The target is a glutaredoxin family protein from Microbacterium.

Target sequence: MTTITLIGKDGCHLCDVARGVVEHVLAEMPEDAADRVEVVEKSILEDDALYAEWWEKIPVVLIDDRVHAHWRVAPERLREAVMAAAGVKGVAR

Starting antibody Fv, numbered sequentially along each chain: VH: EVQLVESGGGLVQPGGSLRLSCAASGFRLKNNLLSWVRQAPGKGLEWVSVIDLFGSTNYADSVKGRFTISRHNSKNTLYLQMNSLRAEDTAVYYCARVGNNKDVWGQGTTVTVSS VL: DIVMTQSPSFLSASVGDRVTITCRASQGEELLFVAWYQQKPGKAPKLLIYATSKRYSGVPSRFSGSGSGTEFTLTISSLQPEDFATYYCQQYDISFHPTFGQGTKLEIK

Co-folded model of the target and the binder:
Amino acid sequence: MTTITLIGKDGCHLCDVARGVVEHVLAEMPEDAADRVEVVEKSILEDDALYAEWWEKIPVVLIDDRVHAHWRVAPERLREAVMAAAGVKGVAR
Amino acid sequence: EVQLVESGGGLVQPGGSLRLSCAASGFRLKNNLLSWVRQAPGKGLEWVSVIDLFGSTNYADSVKGRFTISRHNSKNTLYLQMNSLRAEDTAVYYCARVGNNKDVWGQGTTVTVSS
Amino acid sequence: DIVMTQSPSFLSASVGDRVTITCRASQGEELLFVAWYQQKPGKAPKLLIYATSKRYSGVPSRFSGSGSGTEFTLTISSLQPEDFATYYCQQYDISFHPTFGQGTKLEIK
């Protein structure tokens, strides 16, 4: 299982764009690869630790708890990273 | 095979309620953007509601406050709860994963709101 | 919400004709992608074009899509008898309100 975490808040335009990019990428993935992905959304307004760490950097996209991108998310780069993580993670470790 | 099957349509009086169901097979709903789309007799397609991968929901203005979309991932089933129904809600209701390379539509279920 | 307006609403053409259907979005800065559907009476819509210009699997090469900003087109390069149908554009915006145009009914002589 590969986890994509989107960190943002309500009322953030760039966060809305990043959500769209994540959803578009997952929508285009093969069914079996997409089924190996978990998506999680977190709000900096609901977690003081997230606020302290990320408030200047939202939206943040993590793949398996590692920062993939912040502010702007390139669809092609995200697709490559998620496909690699989902393919490798299904057998690795 | 990827498939969506709607059920729960029927005849209901104005002000009444119905719950539509959409059972998915061949894929998991959890990682998909899912929509309800309706078509009144002789009319065009109208988007009704969407639930995204994160569980966020949106509605057409014409149904806000009356309709609720939900997803039950363990049953792999999408729902549309329709309250305070009006004559103009009469339509075929489709469950769909729309607008991408994995496009799939159900056959539709008919809702008729009439006295 | 982004409003998609199709033109023409009705179109009559002969087999072999080149047909163009246009869809205009009320604003372009929130729009992510456009899709095109074909619907025949009594059937669910069938996807022709997604991501503005990509043909869906199994769709004949006579169908093509293009556009950017607020204006998008579906072109049928050589109309066939089986192409009589109603055609819809559909958009995604950043708010994920996947709205449809009002439709274009294509009649074949």
């Amino acid at each position: 299982m590969t986890t994509i975490t989107l960190i943002g808040k309500d009322g953030c335009h760039l966060c809305d764009v990043a959500r769209g990019v994540v959803e578009h990428v997952l929508a285009e993935m093969p069914e079996d690869a997409a089924d190996r992905v978990e998506v999680v959304e977190k709000s900096i307004l609901e977690d003081d630790a997230l606020y302290a760490e990320w408030w200047e950097k939202i939206p943040v996209v993590l793949i398996d708890d590692r920062v993939h991108a912040h502010w702007r998310v390139a669809p092609e780069r995200l697709r490559e990273a998620v496909m690699a993580a989902a393919g490798v993670k299904g057998v690795a470790r | 095979e990827v498939q969506l099957v709607e059920s729960g349509g029927g005849l209901v009086q104005p002000g009444g309620s119905l719950r539509l169901s959409c059972a998915a097979s061949g894929f998991r709903l959890k990682n998909n953007l899912l929509s309800w789309v309706r078509q009144a007799p002789g009319k065009g397609l109208e988007w009704v509601s969407v639930i995204d991968l994160f569980g966020s929901t949106n509605y057409a203005d014409s149904v806000k406050g009356r309709f609720t979309i939900s997803r039950h991932n363990s049953k792999n089933t999408l729902y549309l709860q329709m309250n305070s129904l009006r004559a103009e809600d009469t339509a075929v209701y489709y469950c769909a994963r729309v607008g991408n390379n994995k496009d799939v539509w159900g056959q539709g279920t008919t809702v008729t709101v009439s006295s | 919400d982004i409003v998609m307006t199709q033109s023409p609403s009705f179109l009559s053409a002969s087999v072999g004709d080149r047909v163009t259907i246009t869809c205009r979005a009320s604003q372009g800065e929130e729009l992510l992608f456009v899709a095109w559907y074909q619907q025949k009476p009594g059937k669910a819509p069938k996807l022709l074009i997604y991501a503005t210009s990509k043909r869906y699997s199994g769709v004949p090469s006579r169908f093509s899509g293009s556009g950017s900003g607020t204006e998008f087109t579906l072109t049928i390069s050589s109309l066939q008898p089986e192409d009589f149908a109603t055609y819809y554009c559909q958009q995604y915006d950043i708010s994920f309100h996947p709205t449809f145009g009002q439709g274009t009914k294509l009649e074949i002589k």

Every structure and binding outcome here is a prediction, with no experimental measurement behind it.

## Candidate 1: position 52

Heavy-chain D52N, in CDR-H2, was predicted to strengthen binding. Asp52 had formed a salt bridge with target Arg19 but also lay against the negatively charged Glu23. Neutral Asn gave up the bridge and only grazed Glu23, so relief of repulsion probably outweighed the lost attraction. This design became the current lead.

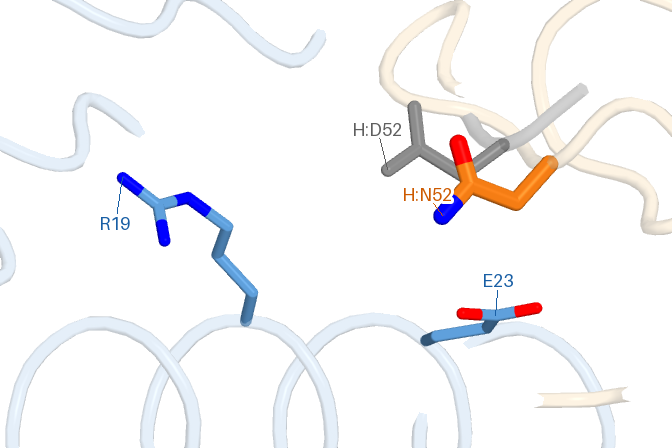
Heavy-chain D52N beside Arg19 and Glu23, with the old side chain in gray, the new one in orange and target residues in blue. Each close-up shows one of several predicted models, with close polar atoms joined by dashes; a bond that most other predictions lack is treated as absent in the text.

## Candidate 2: positions 31, 97 and 101

Heavy-chain N31E, R97Y and N101D together gave a large predicted loss, and no reliable complex emerged. Asn31, in CDR-H1, had hydrogen-bonded to the backbone of target Ala34 and Val37, while Arg97, in CDR-H3, had paired with target Glu31. Removing a positive charge and adding negative ones probably suited this acidic surface poorly.

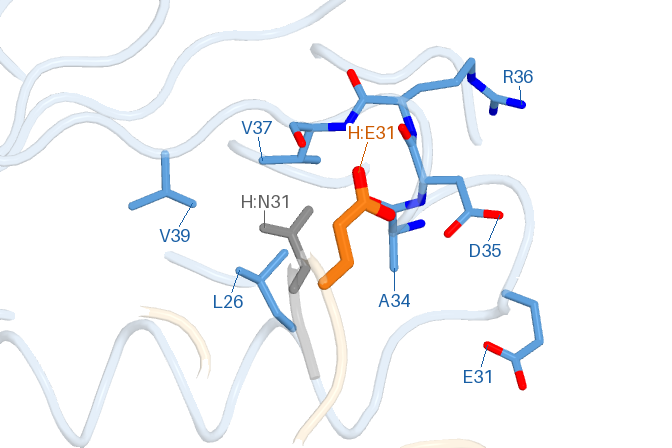
Heavy-chain N31E, overlaid on the earlier design's pose, near target Leu26, Ala34 and Val37.

## Candidate 3: positions 30 and 54

With heavy-chain K30H and F54P, the antibody was predicted to bind far worse. Lys30 had hydrogen-bonded to the backbone of target Asp35 and Val37. Phe54 had covered target Leu6, Arg19, Val22, Val39 and Glu41, a patch spanning helix and strands. His has less reach than Lys, and Pro lacks a broad aromatic face. Either could explain why the model found no dependable pose.

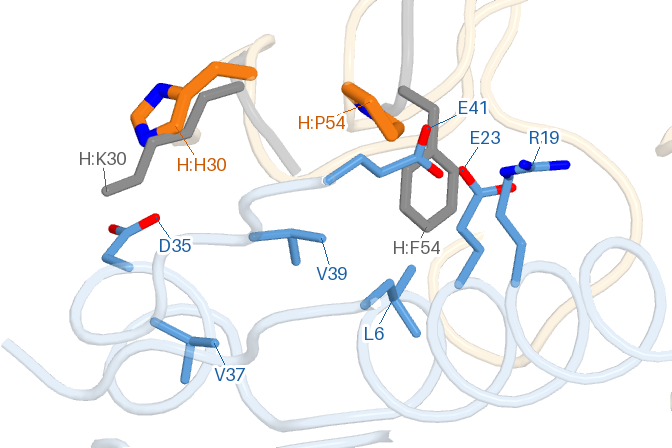
Heavy-chain F54P and K30H with target Leu6, Arg19, Asp35, Val37 and Val39.

## Candidate 4: positions 56 and 101

Heavy-chain S56N and N101K brought a predicted gain. Asn101 had only brushed target Ala27, whereas Lys101 lay against Glu28 and hydrogen-bonded to its backbone, placing positive charge beside an acid. Asn56 made marginal contact with target Arg19, and light-chain Tyr92 gained a hydrogen bond to target Glu23. Lys101 seemed the likelier contributor, though it was not tested alone. Both substitutions entered the current lead.

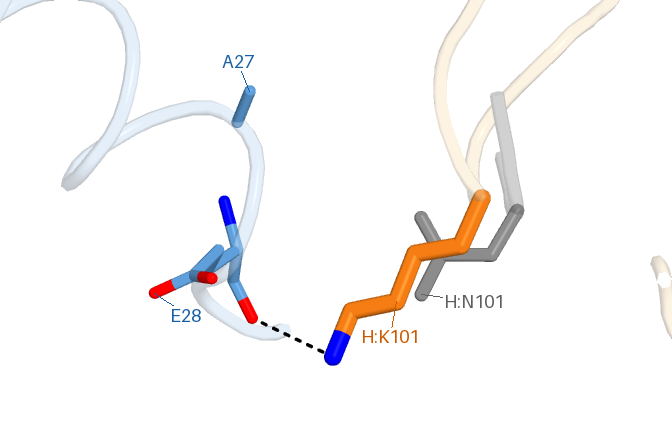
Heavy-chain N101K beside target Ala27 and Glu28.

## Candidate 5: position 33

Heavy-chain L33H, in CDR-H1, was predicted to be harmful. Leu33 had made only slight contact with target Glu23, and His made no lasting contact with the target. Light-chain Lys54 even gained a salt bridge to target Glu28, so the contacts did not explain the loss. Leu33 was retained.

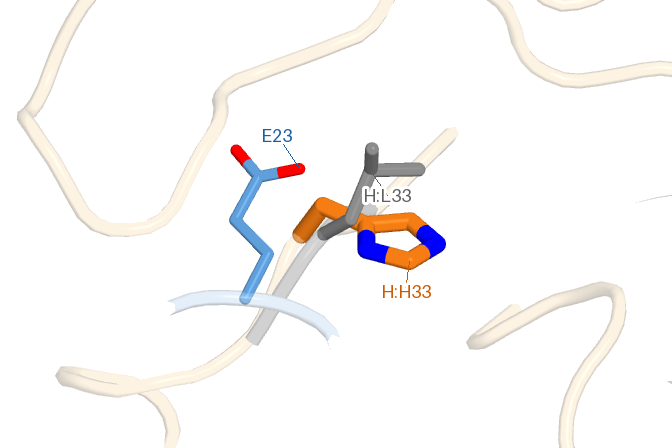
Heavy-chain L33H near target Glu23.

## Candidate 6: positions 30 and 31

Combining heavy-chain K30L and N31Y was predicted to weaken binding greatly, leaving the pose uncertain. Lys30 and Asn31 had bonded to the target backbone at Ala34, Asp35 and Val37, and Lys30 had also paired with target Glu38. A Leu side chain can supply neither interaction, and Tyr may have been too bulky so near the backbone.

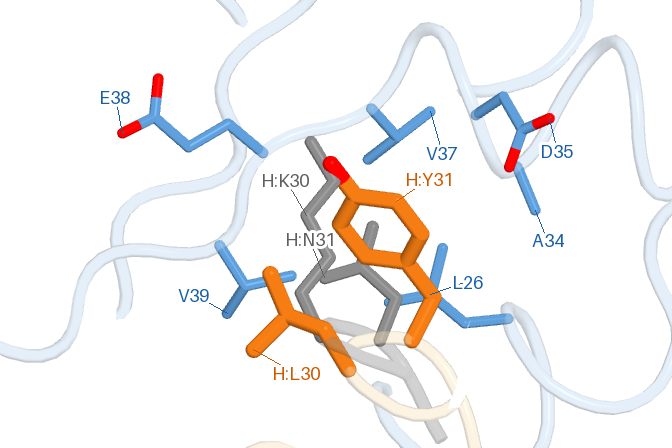
Heavy-chain N31Y and K30L with target Ala34, Asp35, Val37 and Glu38.

## Candidate 7: position 54

Heavy-chain F54L alone produced a large predicted loss. Leu still touched target Arg19, Val39 and Glu41 but no longer reached Leu6 or Val22. Hydrophobic character was apparently not enough: the longer, flat Phe ring seemed necessary to fill the space between helix and strands. Phe54 stayed.

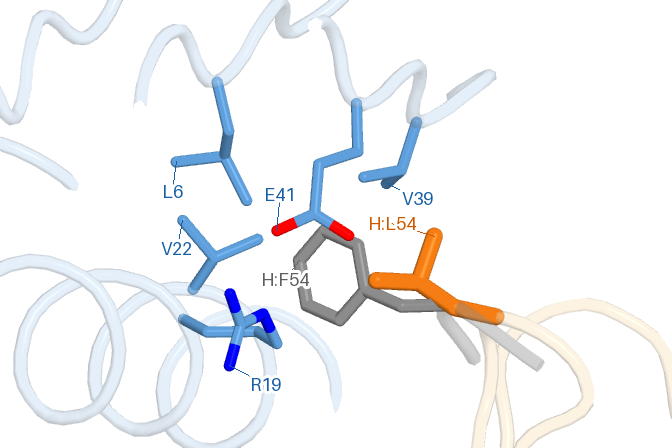
Heavy-chain F54L among target Leu6, Arg19, Val22, Val39 and Glu41.

## Candidate 8: positions 31 and 100

The candidate carrying heavy-chain N31T and N100V was predicted to bind worse. Val100 rested on target Ala27 just as Asn100 had. Thr31, however, lost the hydrogen bonds to target Ala34 and Val37, and neighbouring Lys30 lost its backbone bonds too. Although polar, Thr branches close to its main chain, which may have hindered the fit. Neither substitution was kept.

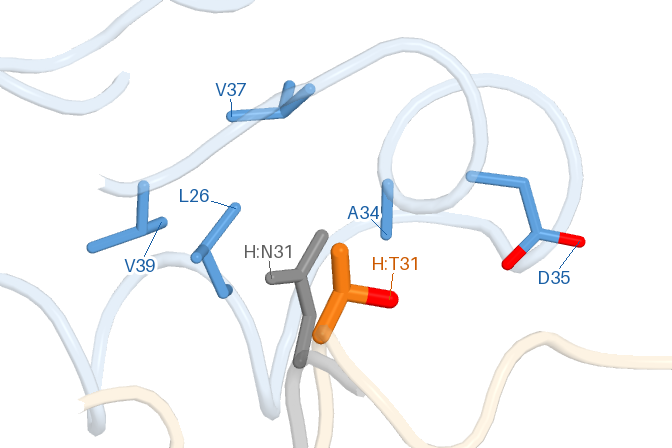
Heavy-chain N31T near target Leu26, Ala34, Asp35 and Val37.

## Candidate 9: positions 31 and 94

Heavy-chain N31L with light-chain I94F was predicted to be very harmful. Leu resembles Asn in size but has no polar group, and it only skimmed the target backbone that Asn31 had bonded to. In CDR-L3, Phe94 kept contact with target Gly20 but lost Asp16 and Val17. Both substitutions cost contacts, so either may have been responsible.

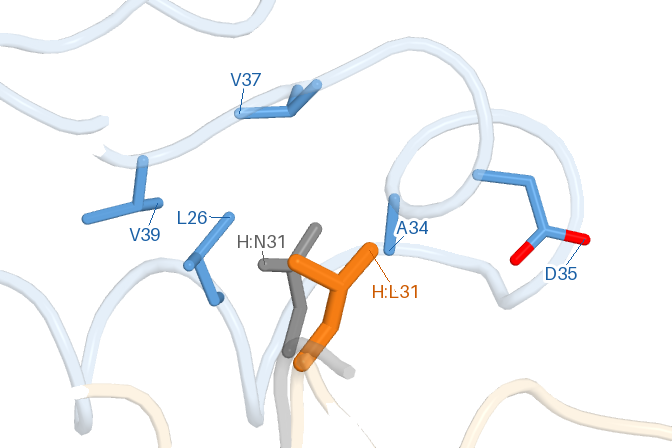
Heavy-chain N31L near target Leu26, Ala34, Asp35 and Val37.

## Candidate 10: positions 30, 31 and 54

Heavy-chain K30W, N31Q and F54E led to a large predicted loss, with no trustworthy pose. Trp removed the charge that had paired with target Glu38, and Gln lengthened an amide that had already reached the target backbone. Glu54 would have put an acid against the target's hydrophobic Leu6, Val22 and Val39, close to Glu41. Their separate effects were unresolved.

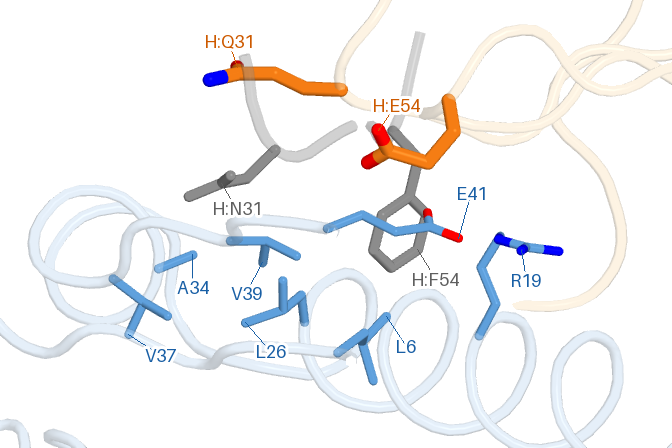
Heavy-chain F54E and N31Q with target Leu6, Arg19, Ala34, Val37, Val39 and Glu41.

## Candidate 11: positions 27 and 54

Heavy-chain F27Y plus F54H was predicted to bind much worse, and the antibody could not be placed with confidence. Phe27 had leaned on target Glu31, and Tyr added a hydroxyl to that ring. His54 was aromatic but smaller and more polar than Phe. It probably filled the patch around target Leu6 and Val22 poorly, although F27Y may also have contributed.

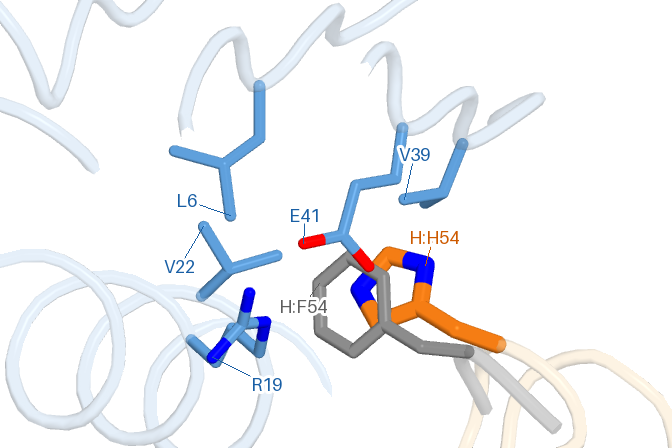
Heavy-chain F54H, overlaid on the earlier design's pose, among target Leu6, Arg19, Val22, Val39 and Glu41.

## Candidate 12: positions 26, 53 and 56

Heavy-chain G26P, L53D and N56Y were predicted to weaken binding sharply, and yielded no convincing complex. Gly26 and Asn56 had been peripheral, whereas Leu53 had sat against target Glu23 and Val39. Asp there would replace hydrophobic contact with repulsion from Glu23. That was a plausible cause, but the rigid Pro or bulky Tyr could also have disturbed their loops.

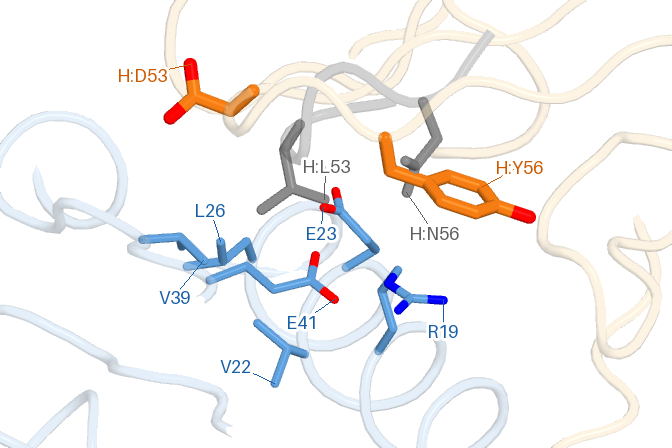
Heavy-chain L53D and N56Y with target Arg19, Glu23, Leu26 and Val39.

## Candidate 13: position 31

On its own, heavy-chain N31W caused a large predicted loss, and no well-defined pose was found. Asn31 had fitted against target Leu26 while bonding to the backbone of Ala34 and Val37. The large indole probably had no room there, which suggested a tight size limit. Asn31 remained in the current lead.

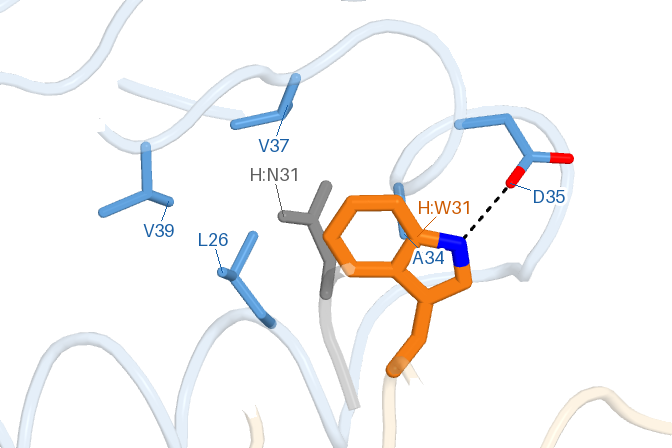
Heavy-chain N31W near target Leu26, Ala34 and Val37.

## Candidate 14: positions 53 and 98

Heavy-chain L53V with light-chain P98V was predicted to be helpful. Val53 kept contact with target Glu23 and Val39 and added Leu26, while adjacent Phe54 gained contact with Glu23. The shorter side chain may have let CDR-H2 settle closer. Light-chain position 98 had no steady target contact before or after, though an indirect effect remained possible. The pair was carried forward as the current lead.

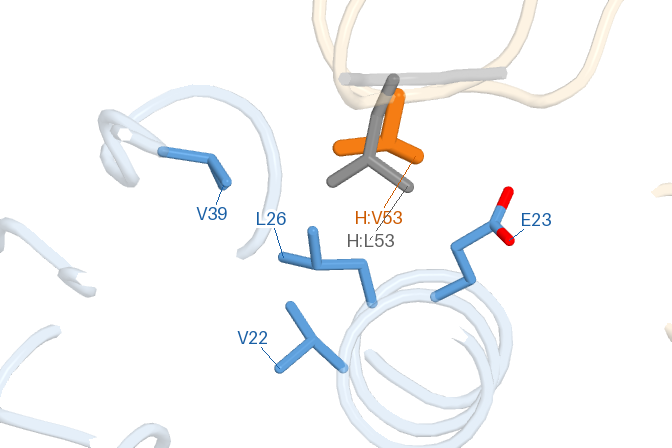
Heavy-chain L53V with target Val22, Glu23, Leu26 and Val39.

## Candidate 15: positions 31 and 94

Heavy-chain N31S, together with light-chain L31I and I94L, was predicted to bind better. Ser31 preserved the hydrogen bonds to the backbone of target Ala34 and Val37, and rested on Ala34 instead of Leu26. Its small, unbranched side chain apparently fitted where Thr had not. On the light chain, Ile31 stayed clear of the target and Leu94 kept the contact with target Asp16. No substitution could be credited individually, and all three joined the current lead.

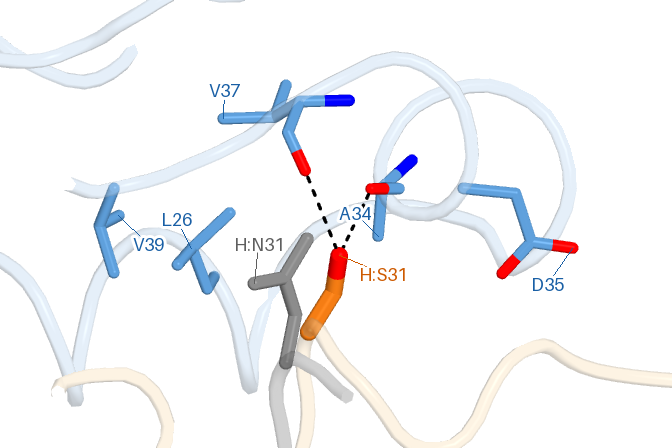
Heavy-chain N31S beside target Leu26, Ala34, Asp35 and Val37.

## Candidate 16: position 97

Heavy-chain R97N was predicted to weaken binding substantially. Short, neutral Asn lost the salt bridge that Arg97 had made with target Glu31. Heavy-chain Lys101 also lost its bonds to target Glu28, and Ser31 its bond to Val37, despite new polar contacts elsewhere. Arg97 therefore seemed to help position the wider interface, and it was retained.

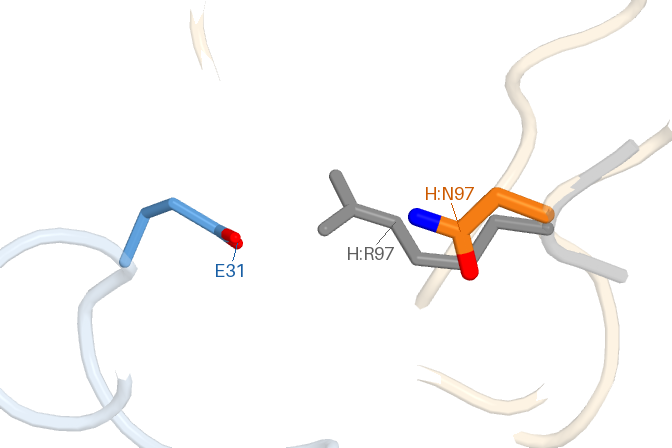
Heavy-chain R97N near target Glu31.

## The overall design

Candidate 15 was the best design, predicted to bind far better than the start and with a confidently modelled interface. It carried heavy-chain N31S, D52N, L53V, S56N and N101K, and light-chain L31I, I94L and P98V.

Final sequences: VH: EVQLVESGGGLVQPGGSLRLSCAASGFRLKSNLLSWVRQAPGKGLEWVSVINVFGNTNYADSVKGRFTISRHNSKNTLYLQMNSLRAEDTAVYYCARVGNKKDVWGQGTTVTVSS VL: DIVMTQSPSFLSASVGDRVTITCRASQGEEILFVAWYQQKPGKAPKLLIYATSKRYSGVPSRFSGSGSGTEFTLTISSLQPEDFATYYCQQYDLSFHVTFGQGTKLEIK

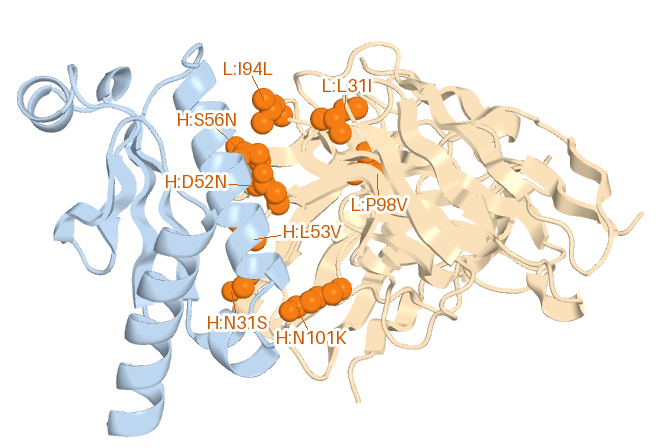
The final complex, with the target in pale blue, the antibody in pale orange and side chains that differ from the start as orange spheres.

## What the predictions favor

The heavy chain carried most of the interface. In CDR-H2, the predictions favor Phe54 over target Leu6, Val22 and Val39, a compact hydrophobic residue at 53, and neutral Asn52 beside target Glu23.

In CDR-H1, they favor Ser or Asn at 31, small and unbranched at the beta carbon, to hydrogen-bond to the backbone of target Ala34 and Val37. Lys30 belongs alongside it, although that residue was never replaced alone.

In CDR-H3, they favor long, positive side chains: Arg97 for target Glu31, Lys101 for Glu28, and the unaltered Lys102 for the backbone of Leu26 and Met29. Light-chain Tyr92, Leu94 and Phe96 add support along the target helix from Asp16 to Glu23.

The predictions argue against shrinking Phe54, placing bulky or nonpolar residues at heavy-chain 31, replacing Leu33 with His, removing Arg97, or bringing acids close to the target's glutamates.